# Substitutions in a minibinder against a bacterial RNase H domain protein

The target is a bacterial RNase H type-1 domain-containing protein, and the sequence used here may represent a single domain of it. The modelled binding site extends across strands, helices and loops, and includes part of the C-terminal stretch of the chain.

Target sequence: MRAVIHSDGASSGNPGPSGVGAVVDFKGKTHEIAEPIGIATNNIAEYTSLLMALELALELGAGEAEVYMDSELVVRQMKGQYKVKNEGLKPLYLRASKLSGKFKKFSISHVPREENKEADRLSKKALEKPMPPGDQSNFGEPQGSLPF

The binder is a 68-residue minibinder with four helices.

Starting sequence: ELSAKEYLELFYKYLTDPKKSYKAIIEFNKIVAKSKNRKEIEKLMVEMMKEMIKNGLLDGDEKDYEKQ

In silico complex, binder last:
Amino acid sequence: MRAVIHSDGASSGNPGPSGVGAVVDFKGKTHEIAEPIGIATNNIAEYTSLLMALELALELGAGEAEVYMDSELVVRQMKGQYKVKNEGLKPLYLRASKLSGKFKKFSISHVPREENKEADRLSKKALEKPMPPGDQSNFGEPQGSLPF
Amino acid sequence: ELSAKEYLELFYKYLTDPKKSYKAIIEFNKIVAKSKNRKEIEKLMVEMMKEMIKNGLLDGDEKDYEKQ
Repeated sequence: MRAVIHSDGASSGNPGPSGVGAVVDFKGKTHEIAEPIGIATNNIAEYTSLLMALELALELGAGEAEVYMDSELVVRQMKGQYKVKNEGLKPLYLRASKLSGKFKKFSISHVPREENKEADRLSKKALEKPMPPGDQSNFGEPQGSLPF
Repeated sequence: ELSAKEYLELFYKYLTDPKKSYKAIIEFNKIVAKSKNRKEIEKLMVEMMKEMIKNGLLDGDEKDYEKQ
């Protein structure tokens, strides 16, 4: 059974406060994601929206995924048309690629923003939400050096 | 509470570590959002990301790509 996914990321200032939005249509029901993610770039937000939507589709039991995004970069990287060279995006790409492989069928296509309006609205709505409480126990002691 | 330097070191580690998931980045930002020094730390995070973009460690926009 196929999930149809529209996803989008938004960043205020790029880099800056960011949010993700997604619409997952599965078995005649619409599921929405609108989540703040904190300080990031727009491309990080775009990949994060894809990852959250794919994980939701798998959780719902979808065997196939059909994804639409207005990020040409993410779409082309996921199709193997662009190399993922940057250290900040590579982990997100690798995870998204791994998740996509869990579907019997996976497709991803670029659409103009006008055809991605609900995901765009959700990503911008997410910027208005307060960040939920976090769990600091997931972080180790700082190690290594900063790049600057 | 971590120092600003310690927050920045953790943020860089989570941005670049292929073993860490996007969920760790979100959880890090949630912790920063509760800090007394949230605005200062977030400003430093933005500055670090701008330097990473300048040095080719992070994509700035869609024009920063390389065809296979």

All structures and outcomes described here come from computation, and none from measurement. Each round alters the working design, which is the best design so far. Substitutions are carried forward only when the variant is predicted to bind better.

## Round 1: Glu9Trp

The Glu9Trp substitution is predicted to be neutral for binding. Glu9, in binder helix 1, rests against target Pro142 and Leu146, whereas the tryptophan finds no lasting partner. The large aromatic ring adds no interface, and the glutamate's contacts appear to be worth little. The starting sequence remains the working design.

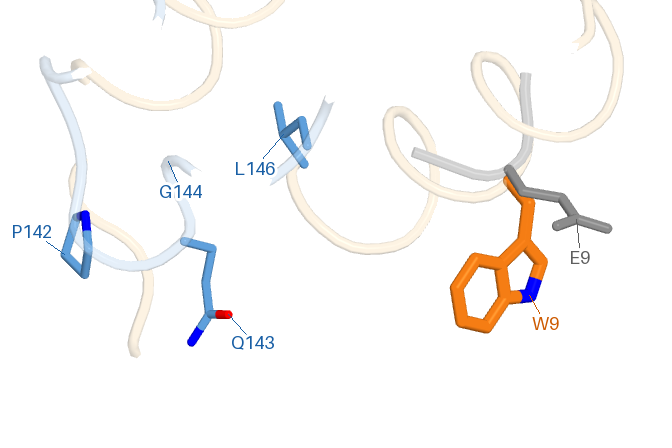
Glu9Trp is shown with the old side chain in gray, the new one in orange, and target Pro142, Gln143, Gly144 and Leu146 in blue. Each close-up shows one of several predicted models, with close polar atoms joined by dashes; only those that persist from model to model count as bonds in the text.

## Round 2: Lys67Leu and Gln68Tyr

If Lys67Leu and Gln68Tyr are introduced, binding is expected to stay about the same. At the end of binder helix 4, leucine lies against target Tyr82 just as lysine does. The terminal tyrosine keeps the backbone hydrogen bond to target Gln81 and extends its packing from Tyr82 and Lys83 to Gly80 and Gln81. Elsewhere, binder Glu62 loses its hydrogen bond to the backbone of target Glu72. The broader contact at the chain end brings no net benefit.

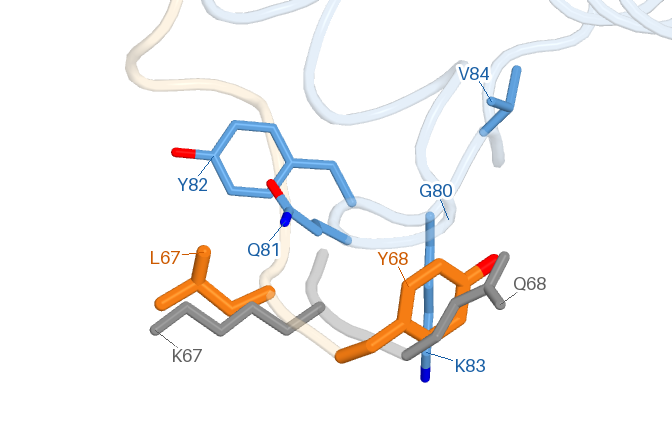
Lys67Leu and Gln68Tyr are shown beside target Gly80, Gln81, Tyr82, Lys83 and Val84.

## Round 3: Lys34Gly

Next to the working design, the Lys34Gly variant is predicted to bind equally well. Lys34, in binder helix 2, leans on target Pro133, which glycine only grazes. The binder shifts, giving up some helix 1 contacts with target Pro142 and Leu146 while the backbone of binder Leu58 and Asp59 gains hydrogen bonds to target Asn86. The lysine side chain seems dispensable, although these gains may mask a cost.

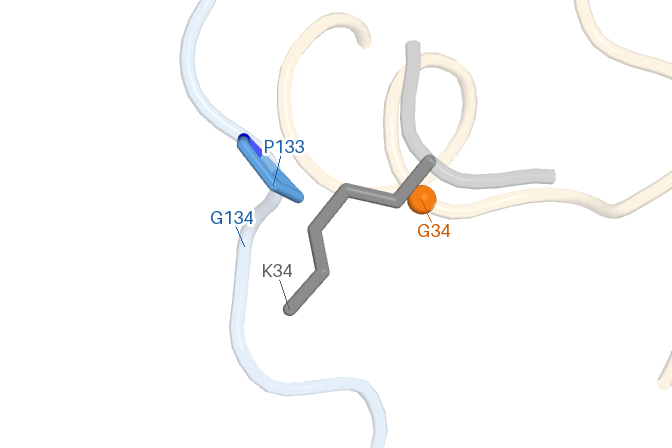
Lys34Gly is shown with target Pro133 and Gly134.

## Round 4: Glu9Lys and Phe28Arg

Set against the working design, the variant with Glu9Lys and Phe28Arg shows inferior predicted binding. Phe28, in binder helix 2, makes an aromatic contact with target Phe139, while arginine instead hydrogen-bonds to the backbone of target Ile37. Binder Lys9 loses the glutamate's hold on target Pro142 and Leu146, and the pose moves. Replacing a nonpolar partner of Phe139 with a charged one is a plausible cause, but the two substitutions are not tested separately.

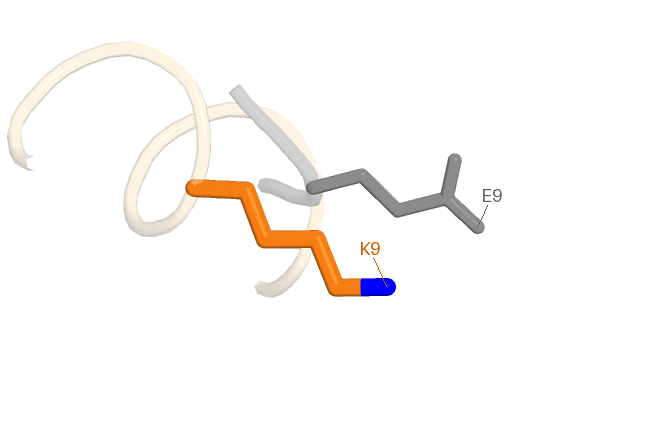
Glu9Lys is shown with the old binder laid onto the new pose and no target residue near enough to draw.

## Round 5: Ile53Leu and Glu62Ala

Introducing Ile53Leu and Glu62Ala decreases the predicted affinity. In binder helix 3, Ile53 only brushes target Pro15 and Thr41, and leucine settles more fully against Thr41. In helix 4, Glu62 touches target Ser71 and Leu73 and hydrogen-bonds to the backbone of Glu72. Alanine gives up these contacts, though it also removes a negative charge from beside that acidic residue. Binder Asp59 also loses its hydrogen bond and packing with target Asn86. The lost polar contacts may outweigh any relief of repulsion, but either substitution could be responsible.

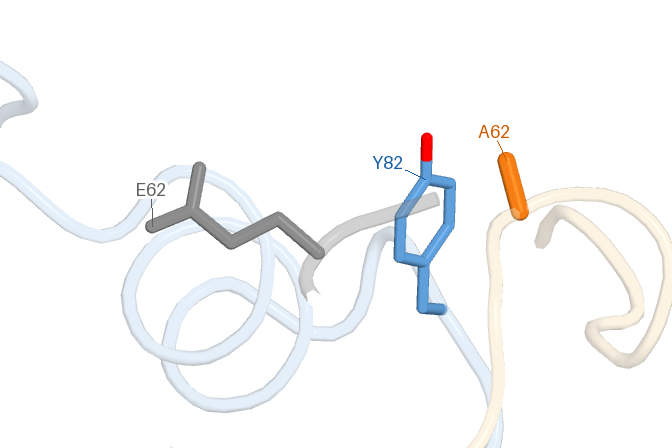
Glu62Ala is shown near target Tyr82, with the old binder laid onto the new pose.

## Round 6: Glu9Met

The Glu9Met substitution is computed to be inconsequential. Methionine is flexible and nonpolar, which in principle suits target Pro142 and Leu146, yet it fails to keep the glutamate's contact with either. At the far end of the binder, Glu62 gains a hydrogen bond to target Ser71, while backbone hydrogen bonds to target Gln81 and Lys83 disappear. As with tryptophan, position 9 appears to contribute little.

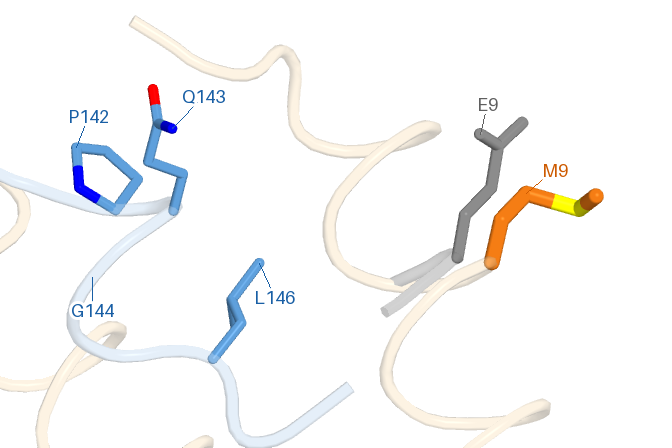
Glu9Met is shown alongside target Pro142, Gln143, Gly144 and Leu146.

## Round 7: Lys67Arg

For Lys67Arg, the predicted effect on binding is neutral. Both side chains are long and positively charged, and both lie against target Tyr82, so the local chemistry hardly changes. Farther away, the backbone of binder Leu58 and Asp59 gains hydrogen bonds to target Asn86, and binder Phe28 parts from target Phe139. Losing that aromatic contact is therefore not always costly, which tempers the explanation offered in round 4.

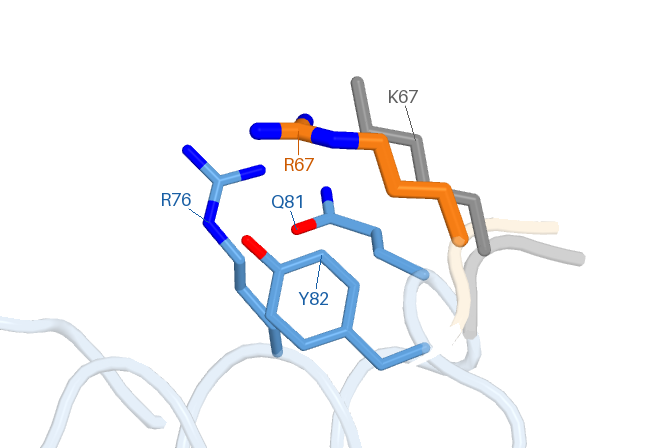
Lys67Arg is shown with target Arg76, Gln81 and Tyr82.

## Round 8: Lys34Gln and Tyr65Lys

With Lys34Gln and Tyr65Lys in the binder, binding is expected to remain much as it is. Glutamine preserves the contact with target Pro133, again suggesting that position 34 needs no positive charge. In binder helix 4, Tyr65 touches target Leu73 and Tyr82, whereas lysine reaches only Tyr82. Binder Asp59 gains a hydrogen bond to target Asn43, and some helix 1 contacts lapse. The ring at position 65 does not appear essential.

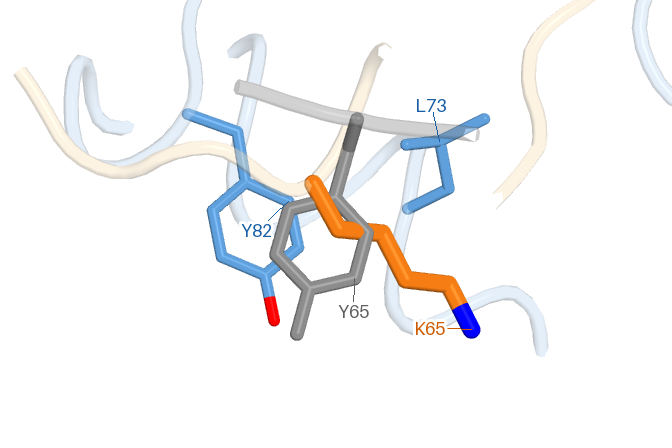
Tyr65Lys is shown beside target Leu73 and Tyr82.

## Round 9: Pro18Met

Compared with the working design, the Pro18Met variant binds about equally well in the model. Pro18, in the loop after binder helix 1, scarcely reaches target Pro91. The longer methionine lies across target Lys90, Pro91 and Leu94. The binder shifts as well, and helix 1 trades contacts with target Pro142 and Leu146 for contacts with Phe148. The added nonpolar surface seems to redistribute the interface without improving it.

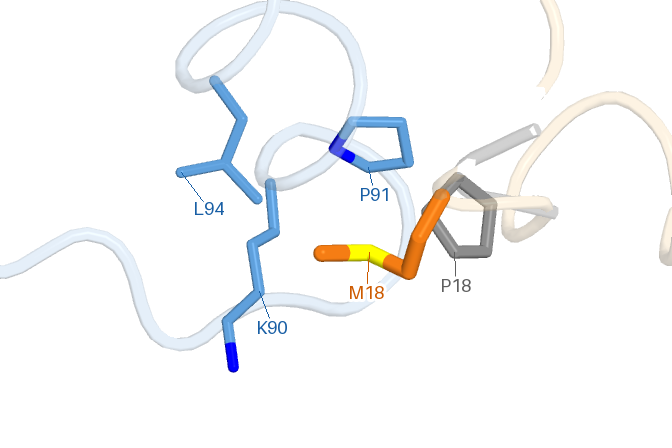
Pro18Met is shown with target Lys90, Pro91 and Leu94.

## Round 10: Glu6Tyr and Leu57His

The variant carrying Glu6Tyr and Leu57His is indistinguishable from the working design in predicted binding. In binder helix 1, tyrosine loses the glutamate's contact with target Pro142. In the loop after helix 3, histidine retains the backbone hydrogen bonds to target Glu87 and Gly88, and adds packing and a further hydrogen bond with Glu87. A hydrogen-bond donor suits that acidic partner, but it may gain little in competition with water, or be offset by losses along helix 1.

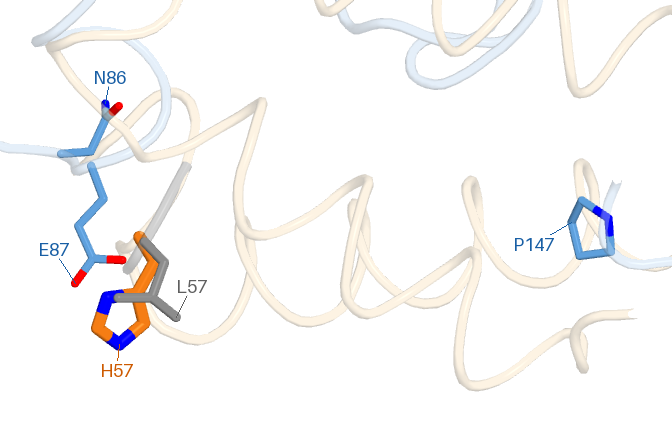
Leu57His is shown with target Asn86, Glu87 and Pro147.

## Round 11: Tyr12Ile and Pro18Phe

Together, Tyr12Ile and Pro18Phe lower the computed affinity. Tyr12, in binder helix 1, rests on target Leu146 and Pro147, while isoleucine makes no stable contact. Phenylalanine at position 18 engages target Pro91 and Leu92, where proline only skims Pro91. The pose shifts, and other helix 1 contacts are lost. Since methionine is tolerated at position 18, the cost may come from the more rigid phenyl ring, the missing tyrosine, or both.

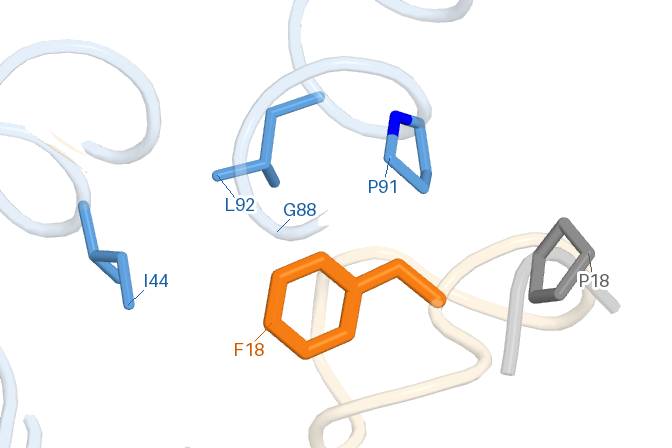
Pro18Phe is shown with target Ile44, Gly88, Pro91 and Leu92, with the old binder laid onto the new pose.

## Round 12: Glu9Lys and Leu10Ile

The pairing of Glu9Lys and Leu10Ile is predicted to be inconsequential. Binder Lys9 again has no steady partner. Its neighbor Leu10 touches target Phe139 and Pro142, whereas isoleucine meets Leu146, exchanging one nonpolar surface for another. The tolerance of Glu9Lys here points toward Phe28Arg as the likelier source of the loss in round 4, without proving it.

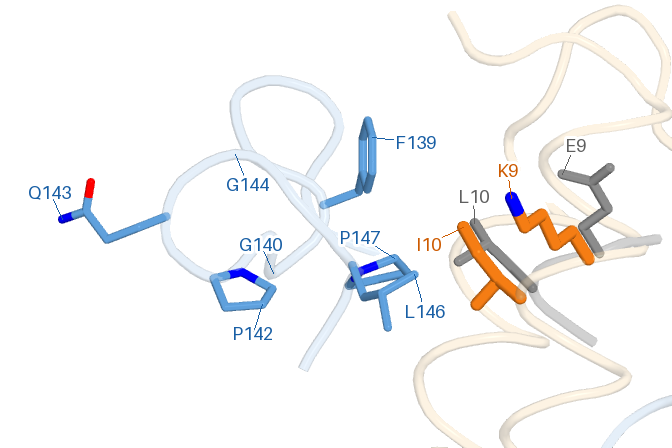
Glu9Lys and Leu10Ile are shown with target residues including Phe139, Pro142, Leu146 and Pro147.

## Round 13: Glu27Ile

The Glu27Ile substitution is predicted to be strongly destabilizing for binding. Glu27, in binder helix 2, makes only glancing contact with target Gly134, Asp135 and Phe139, yet the isoleucine variant cannot be placed reliably on the target. These light contacts do not explain so large an effect. The position may need a charged or polar group, or the helix may accommodate a beta-branched side chain poorly at this point.

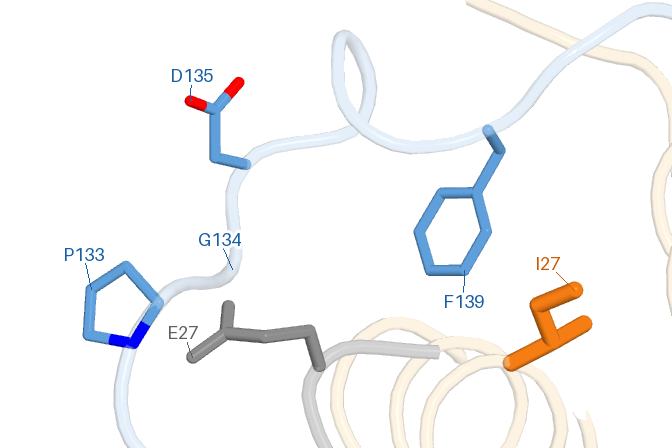
Glu27Ile is shown with target Pro133, Gly134, Asp135 and Phe139, with the variant laid onto the earlier design's pose.

## Round 14: Tyr22Arg and Leu58Glu

If Tyr22Arg and Leu58Glu are introduced, binding is expected to weaken. Tyr22, at the start of binder helix 2, lies on a target helix at Thr48, Leu51, Met52 and Glu55, and hydrogen-bonds to Glu55. In the shifted pose, arginine keeps only Met52 and forms a salt bridge with target Glu59. Binder Leu58, in a loop, nestles against target Thr41, Ile44 and Gly88, while glutamate holds none of them. Both substitutions put charge on partly nonpolar surfaces, a likely mismatch, although their shares of the loss are unknown.

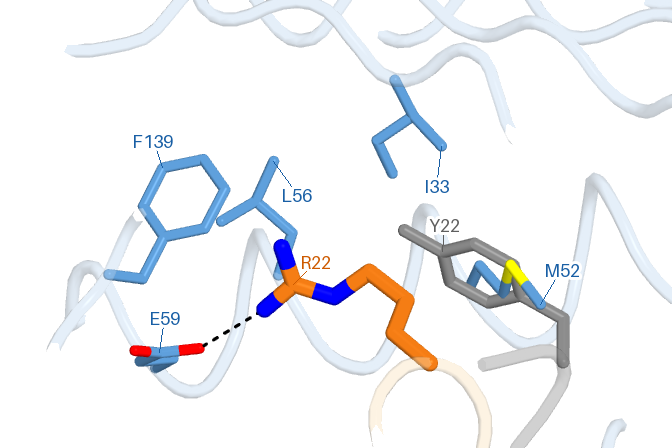
Tyr22Arg is shown with target Ile33, Met52, Leu56, Glu59 and Phe139, with the old binder laid onto the new pose.

## Round 15: Ala24Met and Ile31Leu

Relative to the working design, the variant with Ala24Met and Ile31Leu is predicted to bind better. Both positions lie in binder helix 2. Methionine, like alanine, only grazes target Phe139. Leucine keeps the isoleucine's contacts with target Gln136 and Phe139 but drops Gly134 and Asp135, so the contacts offer no clear reason for the gain. Leucine generally favors a helix more than isoleucine does, which may help, but neither substitution can be credited alone. Both are carried forward into the new working design.

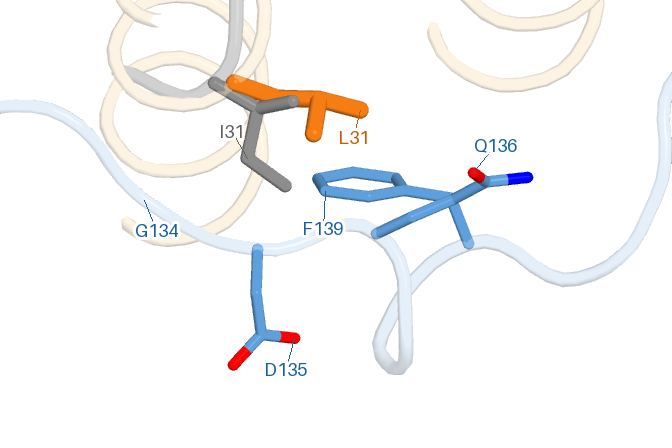
Ile31Leu is shown with target Gly134, Asp135, Gln136 and Phe139.

## Round 16: Tyr22Ile and Glu51Gln

Set against the new working design, the variant with Tyr22Ile and Glu51Gln is far inferior in predicted binding. No dependable bound arrangement emerges. Glu51, in binder helix 3, has no steady target contact in the working design, whereas Tyr22 covers target Thr48, Leu51 and Met52 and hydrogen-bonds to Glu55. Isoleucine offers neither a flat ring nor a side-chain donor, making Tyr22Ile the more probable cause, though it is not tested alone. Neither substitution is kept.

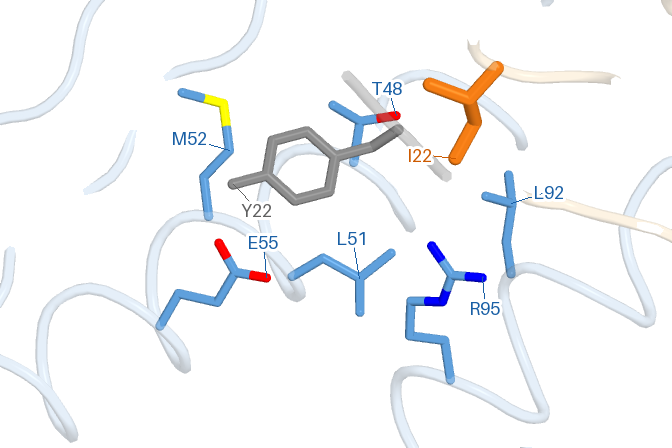
Tyr22Ile is shown with target Thr48, Leu51, Met52, Glu55, Leu92 and Arg95, with the variant laid onto the earlier design's pose.

## Round 17: Tyr22His

Introducing Tyr22His increases the predicted affinity. The smaller ring gives up target Met52 but still sits on Thr48 and Leu51 and hydrogen-bonds to Glu55. Nearby, binder Lys20 gains a hydrogen bond to the backbone of target Glu87 and contact with Gly88, from which binder Leu57 and Leu58 withdraw. Binder Asn29 also reaches target Met131.

Histidine and tyrosine both combine an aromatic ring with a hydrogen-bonding group, a combination that arginine and isoleucine lack. The more compact histidine may preserve this fit while letting the adjacent binder loop approach the target. Tyr22His joins the working design.

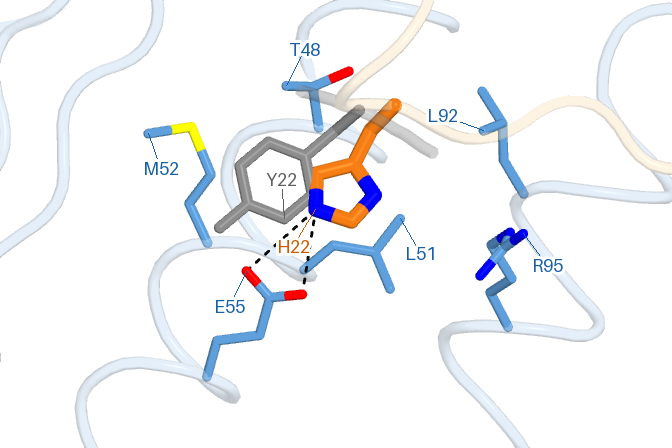
Tyr22His is shown with target Thr48, Leu51, Met52, Glu55, Leu92 and Arg95.

## Round 18: Glu9Leu and Tyr65Lys

The computed effect of Glu9Leu with Tyr65Lys is inconsequential. Binder Glu9 has no stable contact in the current working design, and leucine reaches target Pro142, Ser145 and Leu146. Binder Lys65 again keeps target Tyr82 and loses Leu73, while binder Asp64 gains a hydrogen bond to the backbone of target Asn86. Gains and losses may cancel, but earlier rounds suggest that both positions are simply permissive. The working design is unchanged.

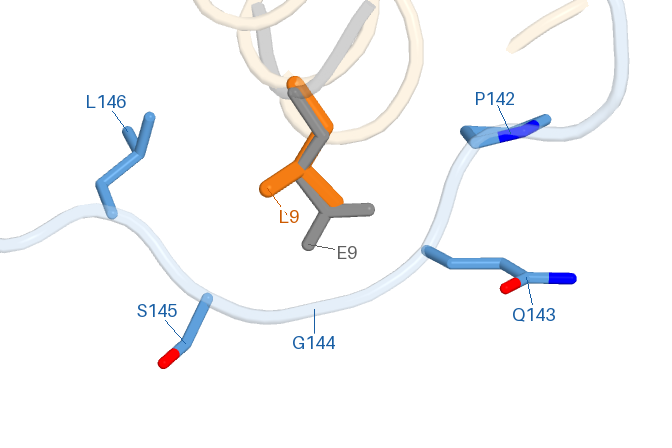
Glu9Leu is shown with target Pro142, Gln143, Gly144, Ser145 and Leu146.

## Round 19: Glu62Phe and Tyr65Gln

The combination of Glu62Phe and Tyr65Gln is predicted to be neutral for binding. Binder Glu62 touches target Leu73, and binder Tyr65 touches Leu73 and Tyr82, but neither replacement holds a steady contact. Binder Glu27 meanwhile gains contact with target Phe139. These helix 4 side chains seem to add little in this background, so the loss in round 5 probably reflects no general need for glutamate at position 62. Neither substitution is carried forward.

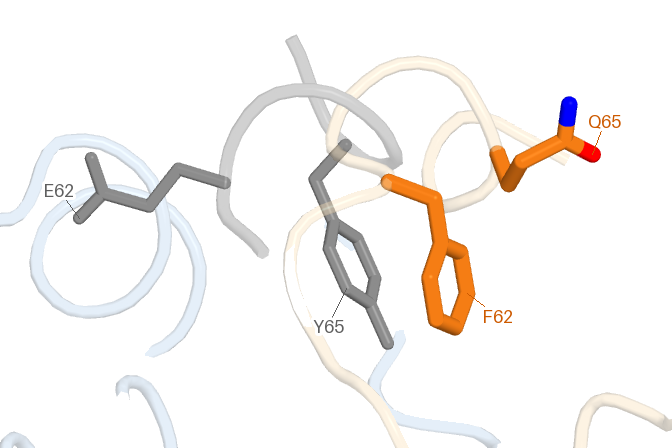
Glu62Phe and Tyr65Gln are shown with the old binder laid onto the new pose and no target residue near enough to draw.

## The final design

The best design overall is the round 17 variant, which carries Tyr22His, Ala24Met and Ile31Leu. It is predicted to bind better than the starting design, and its interface is modelled with confidence.

Final sequence: ELSAKEYLELFYKYLTDPKKSHKMIIEFNKLVAKSKNRKEIEKLMVEMMKEMIKNGLLDGDEKDYEKQ

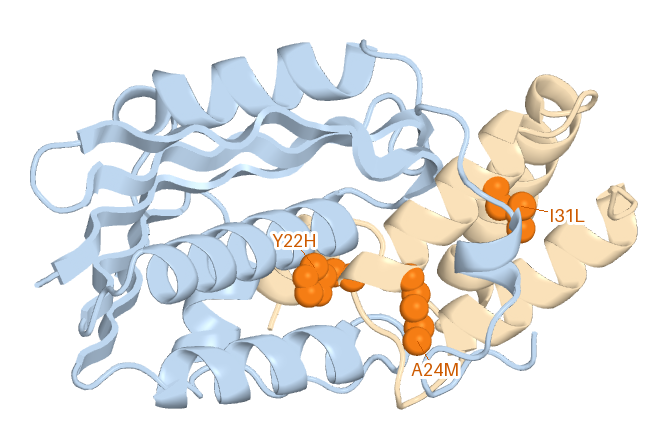
The whole final complex is shown with the target in pale blue, the binder in pale orange, and the side chains that differ from the start as orange spheres.

## What the target wants from a binder

The predictions favor an interface built around binder helix 2. Position 22 does best with a ring that can lie on target Thr48 and Leu51 and hydrogen-bond to Glu55, with histidine ahead of tyrosine. Near target Phe139, the predictions favor Met24 and Leu31 as a pair, with Glu27 and probably Phe28 retained.

Other positions support the final model but are untested by substitution. Binder Lys23 forms a salt bridge with target Glu55, while binder Lys20 and Asn29 hydrogen-bond to the target backbone. The nonpolar binder residues Ile26, Met45, Val46 and Met49 cover a patch formed by target Pro15, Ile37, Ile39 and Ala40.

The clearest change to avoid is isoleucine at position 27, even though the glutamate there hardly meets the target. Paired substitutions also argue, less directly, against isoleucine or arginine at position 22 and against Phe28Arg and Leu58Glu. Tyr12Ile with Pro18Phe and Ile53Leu with Glu62Ala are likewise disfavored. Binder positions 9, 34, 65 and 67 accept varied side chains, and added contacts at positions 18, 57 and 68 bring no predicted gain in the variants tried. Overall, the predictions favor refining side-chain shape along helix 2 over adding contacts at the edges of the site.